# Design review: a nanobody against a DUF3310 domain-containing protein

Target, a DUF3310 domain-containing protein: MESKEFILFHQNNGEDVDLLLIKQELVEACTNVSQHPRHFKKLEESVKDLLNEFEIEPKVETPKHYSDSSDNNVDVISFTEEQLNGFVDAMLFNIIKYTVRLGRKDNEEKEVNKIYNYYFRLKEHLVNEGFYE

Starting nanobody, numbered sequentially along the chain: QVQLQESGGGLVQAGGSLRLSCAASGSISNIKYLGWYRQAPGKQRELVAVIRKDYTYDADSVKGRFTISRDNAKNTVYLQMDSLRPEDTAVYYCNAIVSIRGREQYWGQGTQVTVSS

Modelled complex:
Amino acid sequence: MESKEFILFHQNNGEDVDLLLIKQELVEACTNVSQHPRHFKKLEESVKDLLNEFEIEPKVETPKHYSDSSDNNVDVISFTEEQLNGFVDAMLFNIIKYTVRLGRKDNEEKEVNKIYNYYFRLKEHLVNEGFYE
Amino acid sequence: QVQLQESGGGLVQAGGSLRLSCAASGSISNIKYLGWYRQAPGKQRELVAVIRKDYTYDADSVKGRFTISRDNAKNTVYLQMDSLRPEDTAVYYCNAIVSIRGREQYWGQGTQVTVSS
């Protein structure tokens, strides 16, 4: 199933066609990054375009909420990054998840911010691994 | 701020083809989506096709017969219309969308397409 068919299958009731096209772009970019990290620049550009089209200034969610529980740098995302082999795909899964949800009646700003924050964590990971600058 | 000018409409026999063009000028760097709508007499304006970057959507009624494309160097969007039917008779409008949530969009003046049986 290609990205276009996937997005059309999950189309929300009353969703604008223009939103479907940006969703198709984001999902395709995610699948390309899963094939190889060299495709990350396209995903980054697509996320930036999403922010601009929704006129949202993103808020980076610091891991301070996750480290306030005592020790600092251990949160679910950090644990996943250290202990699981699928970190890249886990971040891509979440970007896809919130992309599909976008355009429902509630909290578009929260959904776009979720997309941005999973993208940001993926970017940090790829930079730290030497796959992106 | 954005000006759109359609061309290429006219009279054609059923089964024939036409290519519509829409040249964009003005503040064109802000355009996110380009598309074609049509309105037949007594009917509501309906979406025909839309393009964003290399991604396209076609209405079911024209899928497989019409192809939207864009030439970024000329700031022009095209609608290739093949296997035309009398029900495709309408005024065709070019549309540009600058902001999804700000709902900023622009329309051309329209070009008449008439398909005779």

All structures and binding effects described here were computed, and none was measured experimentally.

## 1. Y57P/R101K

Introducing Y57P/R101K brought a steep decline in predicted binding. In the starting binder, Tyr57 in CDR2 had rested against target Leu8 and Val17, while Arg101 in CDR3 had touched target Phe54 and formed a salt bridge with Glu108. The candidate could not be placed reliably on the target, and neither substitution could be blamed from this pair alone.

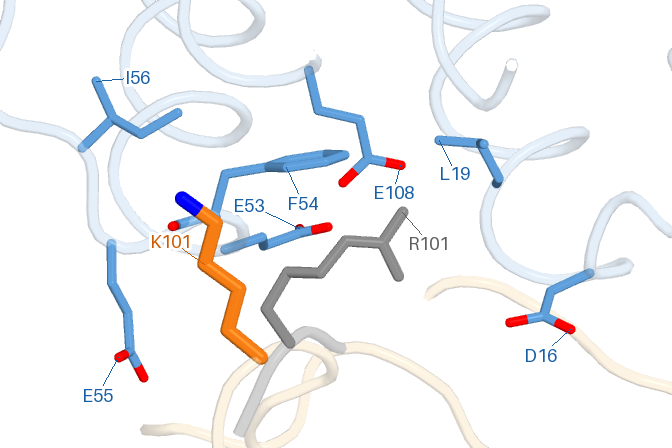
R101K laid onto the parent's pose near target Phe54 and Glu108, with the old side chain gray, the new one orange and target residues blue. Dashes in these pictures mark polar contacts in a single prediction; a bond that most other predictions lack is treated as absent in the text.

## 2. I97R

The I97R substitution greatly boosted predicted affinity. Ile97 in CDR3 had only grazed target Asp18, whereas arginine formed a salt bridge with it. Pairing that carboxylate with a positive charge probably drove the gain.

Elsewhere, binder Val50, Thr56 and Ile100 gained contacts with target Val17, Lys4 and Ile22, respectively. Binder Tyr33 lost its contacts with target Leu21 and the Asp18 backbone, and binder Arg52 its salt bridge to target Asp49. This candidate became the parent sequence.

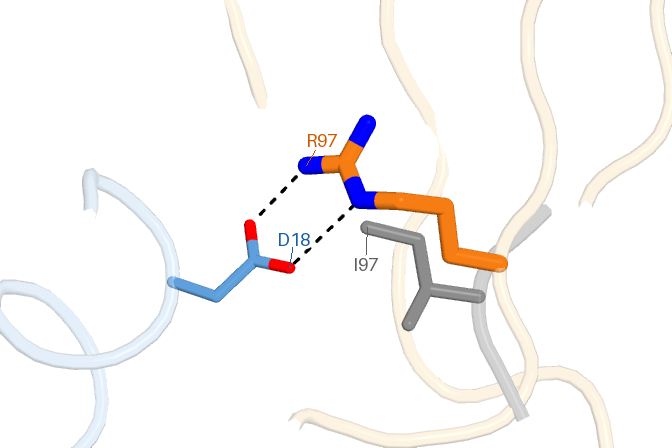
I97R beside target Asp18.

## 3. S99P

Taken alone, S99P was predicted to leave binding about as tight as in the parent sequence. Proline in CDR3 settled against target Glu53, which serine had hardly reached, while binder Tyr55 lost contact with target Leu21. The loop apparently tolerated the rigid ring without profiting from it, and Ser99 was kept.

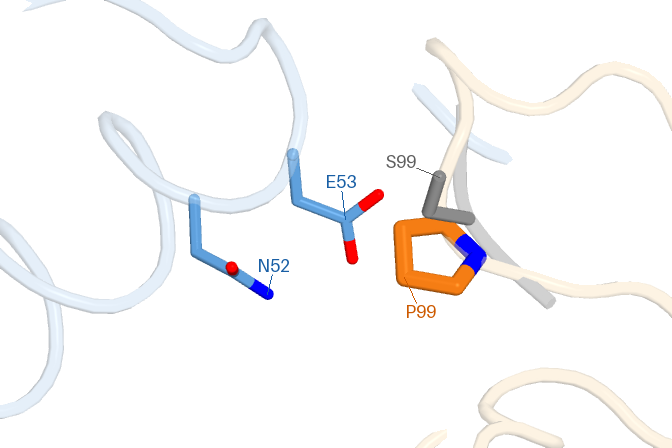
S99P beside target Asn52 and Glu53.

## 4. I51P

The binder with I51P fell far short of the parent sequence in predicted binding. Ile51 in CDR2 had only brushed target Leu21, yet the candidate had no dependable binding pose. Proline removes a backbone hydrogen-bond donor and may have distorted the strand supporting the neighbouring binder residues Val50 and Arg52.

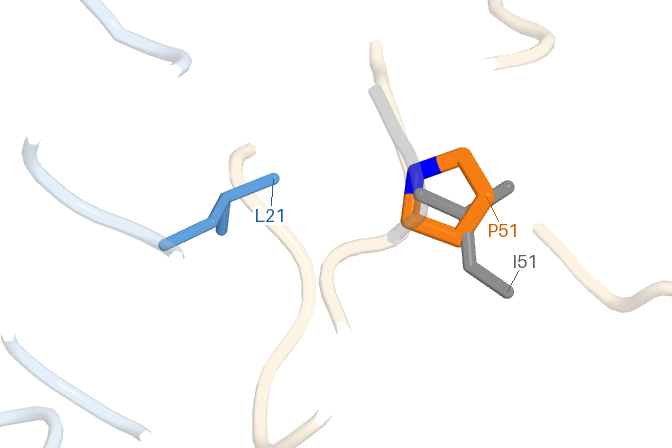
I51P laid onto the parent's pose beside target Leu21.

## 5. Y57K

When the binder took on Y57K, its modelled engagement with the target was severely impaired. Tyr57 had covered target Leu8, Val17 and Leu20, while lysine reached only the first two. Binder Ile100 also lost target Ile22, although binder Arg52 regained its salt bridge to target Asp49. Placing a charge against a hydrophobic patch was the likely cost.

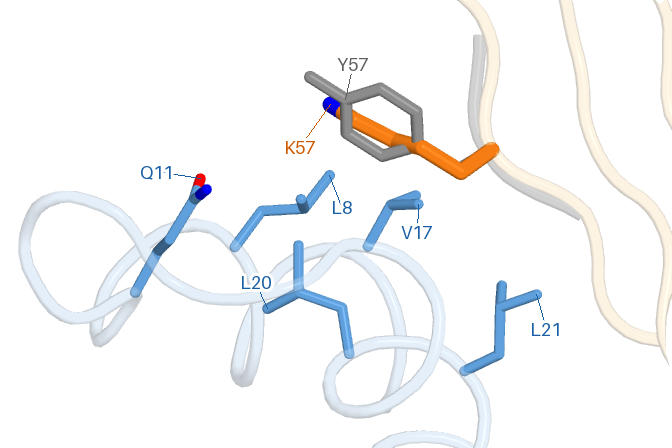
Y57K among target Leu8, Val17 and Leu20.

## 6. Y33V/Y57F

For predicted binding, Y33V/Y57F was strongly detrimental. In CDR1, Val33 still touched target Asp18 but lost the tyrosine's packing and hydrogen bond with target Glu53. Binder Phe57 retained target Leu8, Val17 and Leu20. The visible loss was therefore at position 33, but neither substitution was tested alone, so the cause remained open.

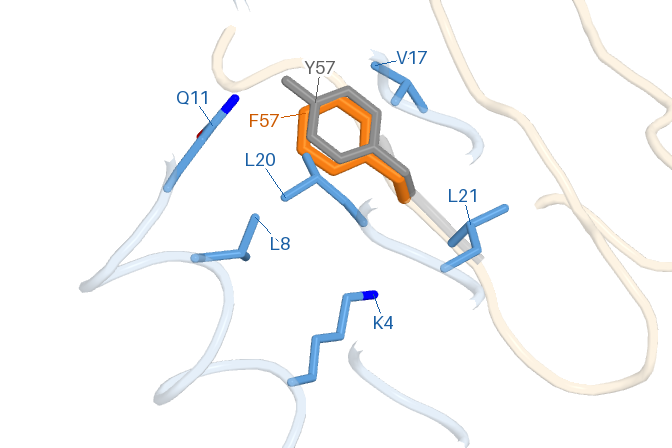
Y57F among target Leu8, Val17 and Leu20.

## 7. R101K

Introducing R101K alone produced no clear shift in predicted binding. Arg101 had only skimmed target Phe54 in this parent. Lysine lay against target Phe54 and Glu55, made a backbone hydrogen bond with Glu53 and paired with Glu108. These added contacts brought no evident benefit, so Arg101 stayed. The result pointed to Y57P as the likelier problem in the first candidate.

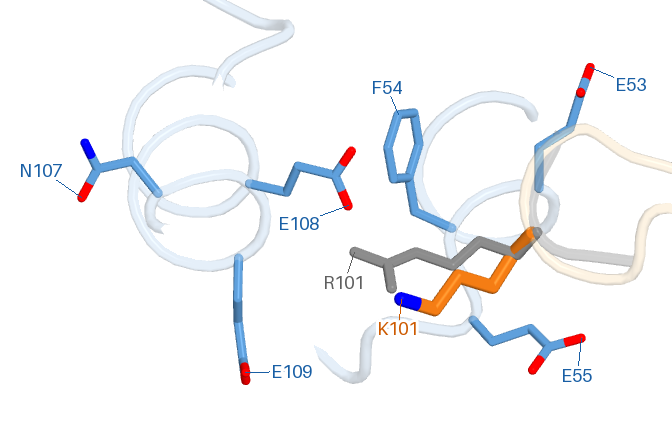
R101K near target Glu53, Phe54, Glu55 and Glu108.

## 8. Y55K

The Y55K substitution compromised predicted affinity. Tyr55 in CDR2 had lain across target Leu21, Gln24, Glu25 and Glu28. Lysine kept the first three and formed a salt bridge with Glu28, while binder Arg52 regained target Asp49. However, binder Asp54 now sat close to the like-charged Glu28. That repulsion, or the loss of the broad aromatic ring, may have outweighed the new salt bridges.

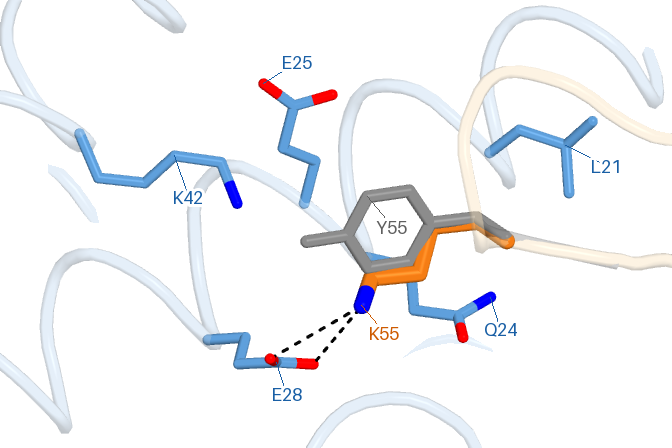
Y55K against target Leu21, Gln24, Glu25 and Glu28.

## 9. D54E/V98T

Taken together, D54E/V98T was predicted to give tighter binding than the parent sequence. Neither Asp54 in CDR2 nor Val98 in CDR3 had made a persistent target contact. The longer Glu54 reached target Lys42 to form a salt bridge, despite lying near target Glu28, while Thr98 still had no steady partner.

Binder Arg103 gained salt bridges with target Asp16 and Asp18, whereas binder Tyr55 lost target Leu21 and binder Ile100 lost its packing against target Glu53. The gain could have come from Glu54, an indirect effect of Thr98 on CDR3, or both. Both joined I97R in the new parent sequence.

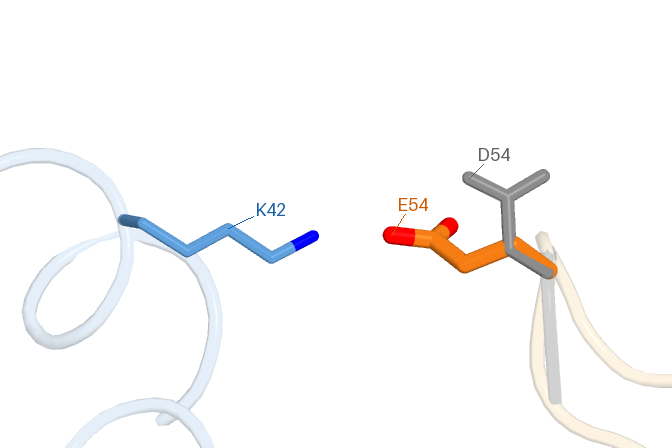
D54E beside target Lys42.

## 10. K53P/Y57R

The binder with K53P/Y57R was predicted to underperform the parent sequence by a wide margin. Lys53 in CDR2 had formed salt bridges with target Glu25 and Asp49, and binder Tyr57 had covered the hydrophobic patch. No trustworthy pose emerged. Lost charge pairs, a constrained backbone and a charge on that patch were all plausible causes.

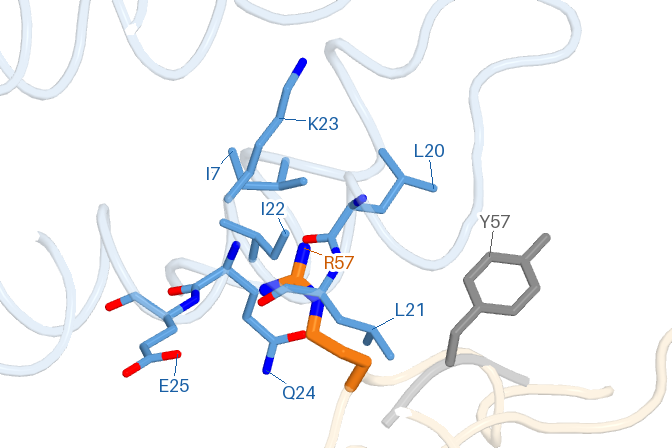
Y57R laid onto the parent's pose near target Leu20, Leu21 and Gln24.

## 11. I100N

Once the binder took on I100N, its predicted engagement was impaired. Ile100 in CDR3 had nestled among target Asp18, Leu19, Ile22 and Phe54. Asparagine kept the backbone hydrogen bond to target Glu53 but packed only against that residue, and binder Arg103 lost its salt bridge to target Asp16. Contacts regained by binder Arg52 and Tyr55 did not compensate, suggesting that this largely nonpolar site needed a hydrophobic side chain.

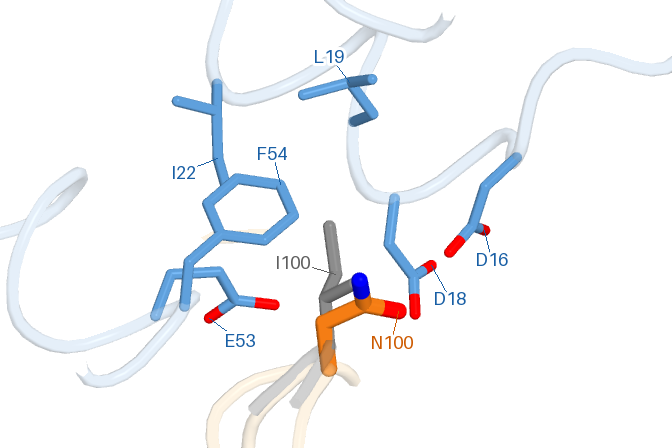
I100N near target Leu19, Ile22, Glu53 and Phe54.

## 12. K32R

For modelled binding, K32R was neutral. Lys32 in CDR1 had scarcely met target Glu53, whereas arginine lay against it and formed salt bridges with both it and target Asp49. Binder Arg52 and Lys53 already paired with those acids, which may have left little to gain. Lys32 was retained.

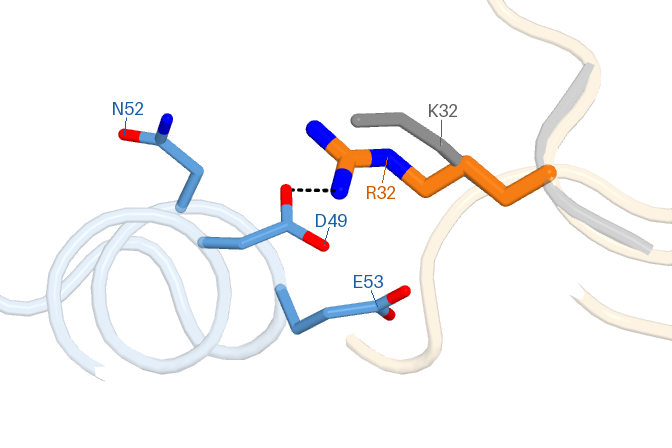
K32R near target Asp49, Asn52 and Glu53.

## 13. Y55N

Introducing Y55N led to a decline in predicted binding. Tyr55 had spanned target Gln24, Glu25 and Glu28, but asparagine touched only Gln24, with which it formed a hydrogen bond. Binder Tyr33 regained target Leu21. As with lysine here, a new polar interaction seemed a poor exchange for the ring's broad surface.

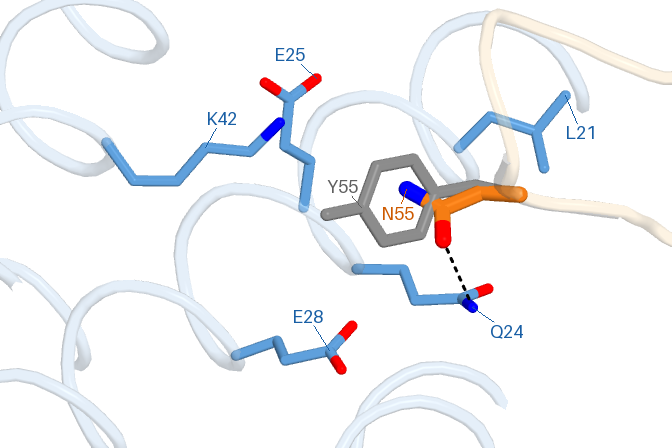
Y55N near target Gln24, Glu25 and Glu28.

## 14. Y33S

The Y33S substitution spared predicted affinity. Serine made a hydrogen bond to target Asp18, replacing the tyrosine's packing against target Asp18 and Glu53 and its hydrogen bond to Glu53. Binder Tyr55 regained target Leu21, while binder Ile100 lost target Ile22. A hydroxyl may have mattered more than a ring here, consistent with the valine-containing pair, though that had a different parent. Tyr33 stayed.

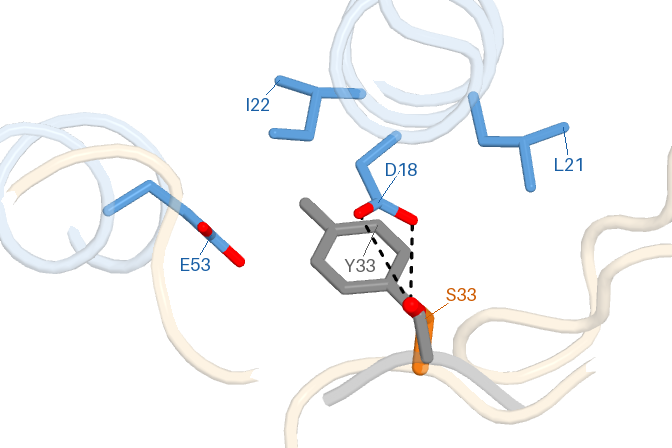
Y33S near target Asp18 and Glu53.

## 15. Y57W

Taken alone, the Y57W candidate was expected to bind about as tightly as the parent sequence, and it was not adopted. Tryptophan kept target Val17 but lost the tyrosine's contacts with Leu8 and Leu20. The contacts did not explain why this cost so little.

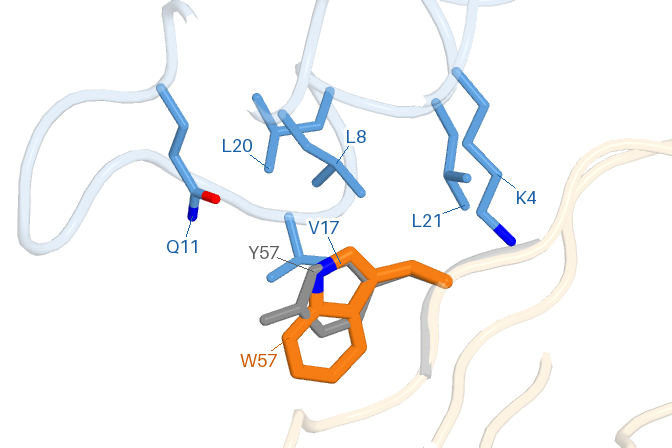
Y57W near target Leu8, Val17 and Leu20.

## 16. Y57M

The binder with Y57M roughly matched the parent sequence in predicted binding. Methionine retained target Leu8, Val17 and Leu20 and added Lys4 and Leu21. Binder Tyr33 also gained target Leu21, while binder Thr56 lost a hydrogen bond to target Lys4. Position 57 thus appeared to need hydrophobic bulk more than aromaticity. Tyr57 was kept.

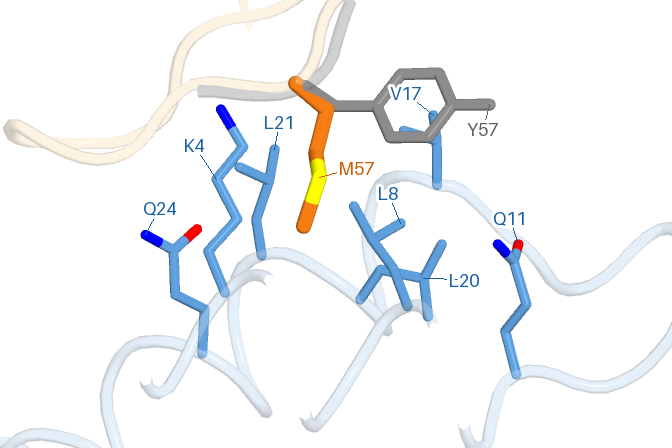
Y57M among target Lys4, Leu8, Val17, Leu20 and Leu21.

## 17. E54G/Y57P

When the binder took on E54G/Y57P, its computed engagement was sharply impaired. The pair removed both the Glu54 side chain that had bridged to target Lys42 and the tyrosine covering the hydrophobic patch, and no reliable pose was found. Proline was suspect, given the first candidate, but was never tested alone at position 57.

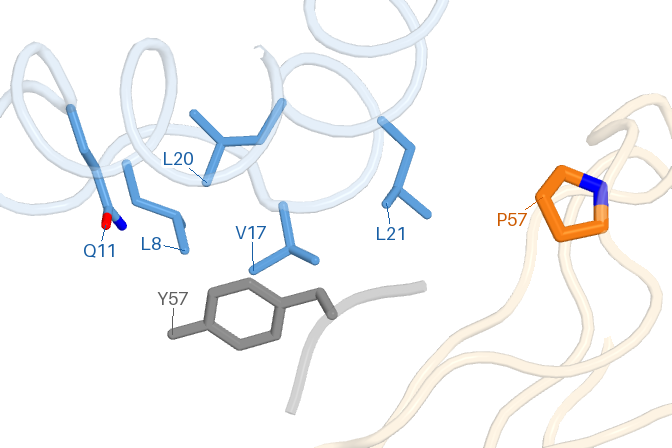
Y57P laid onto the parent's pose near target Leu8, Val17 and Leu20.

## The final design and what the target favored

The best design was candidate 9, carrying D54E/I97R/V98T. It was predicted to bind far better than the starting nanobody, with a confidently modelled interface.

Final sequence: QVQLQESGGGLVQAGGSLRLSCAASGSISNIKYLGWYRQAPGKQRELVAVIRKEYTYDADSVKGRFTISRDNAKNTVYLQMDSLRPEDTAVYYCNARTSIRGREQYWGQGTQVTVSS

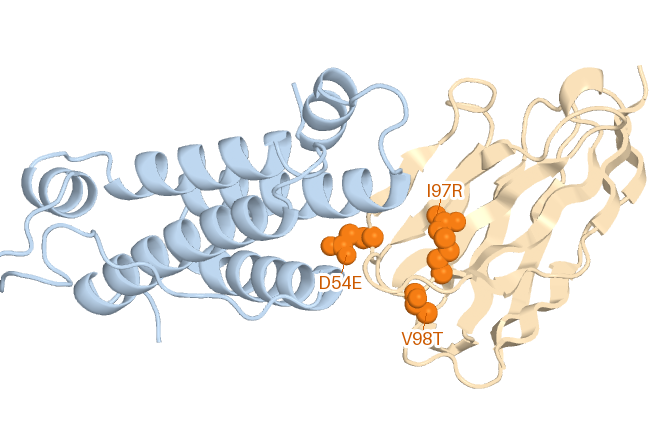
The final complex, with the target pale blue, the binder pale orange and the D54E/I97R/V98T side chains as orange spheres.

The predictions favored well-placed positive charges against the target's acids, most clearly binder Arg97 at target Asp18. Binder Arg103 paired with target Asp16 and Asp18, and binder Arg52 and Lys53 between them covered target Glu25, Asp49 and Glu53. Binder Glu54, facing target Lys42, was favored in combination with Thr98.

They also favored a large, uncharged, hydrophobic side chain at binder position 57 (tyrosine, tryptophan or methionine), a broad ring at 55, a nonpolar residue such as isoleucine at 100, and possibly a hydroxyl at 33.

The predictions argued against positive charge at binder position 57, lysine or asparagine at 55, and asparagine at 100. Proline in CDR2 was disfavored too, alone at 51 and within pairs at 53 and 57. Extra salt bridges from positions 32, 55 and 101 did not improve predicted binding, so a new charge pair was not by itself a sign of a better design.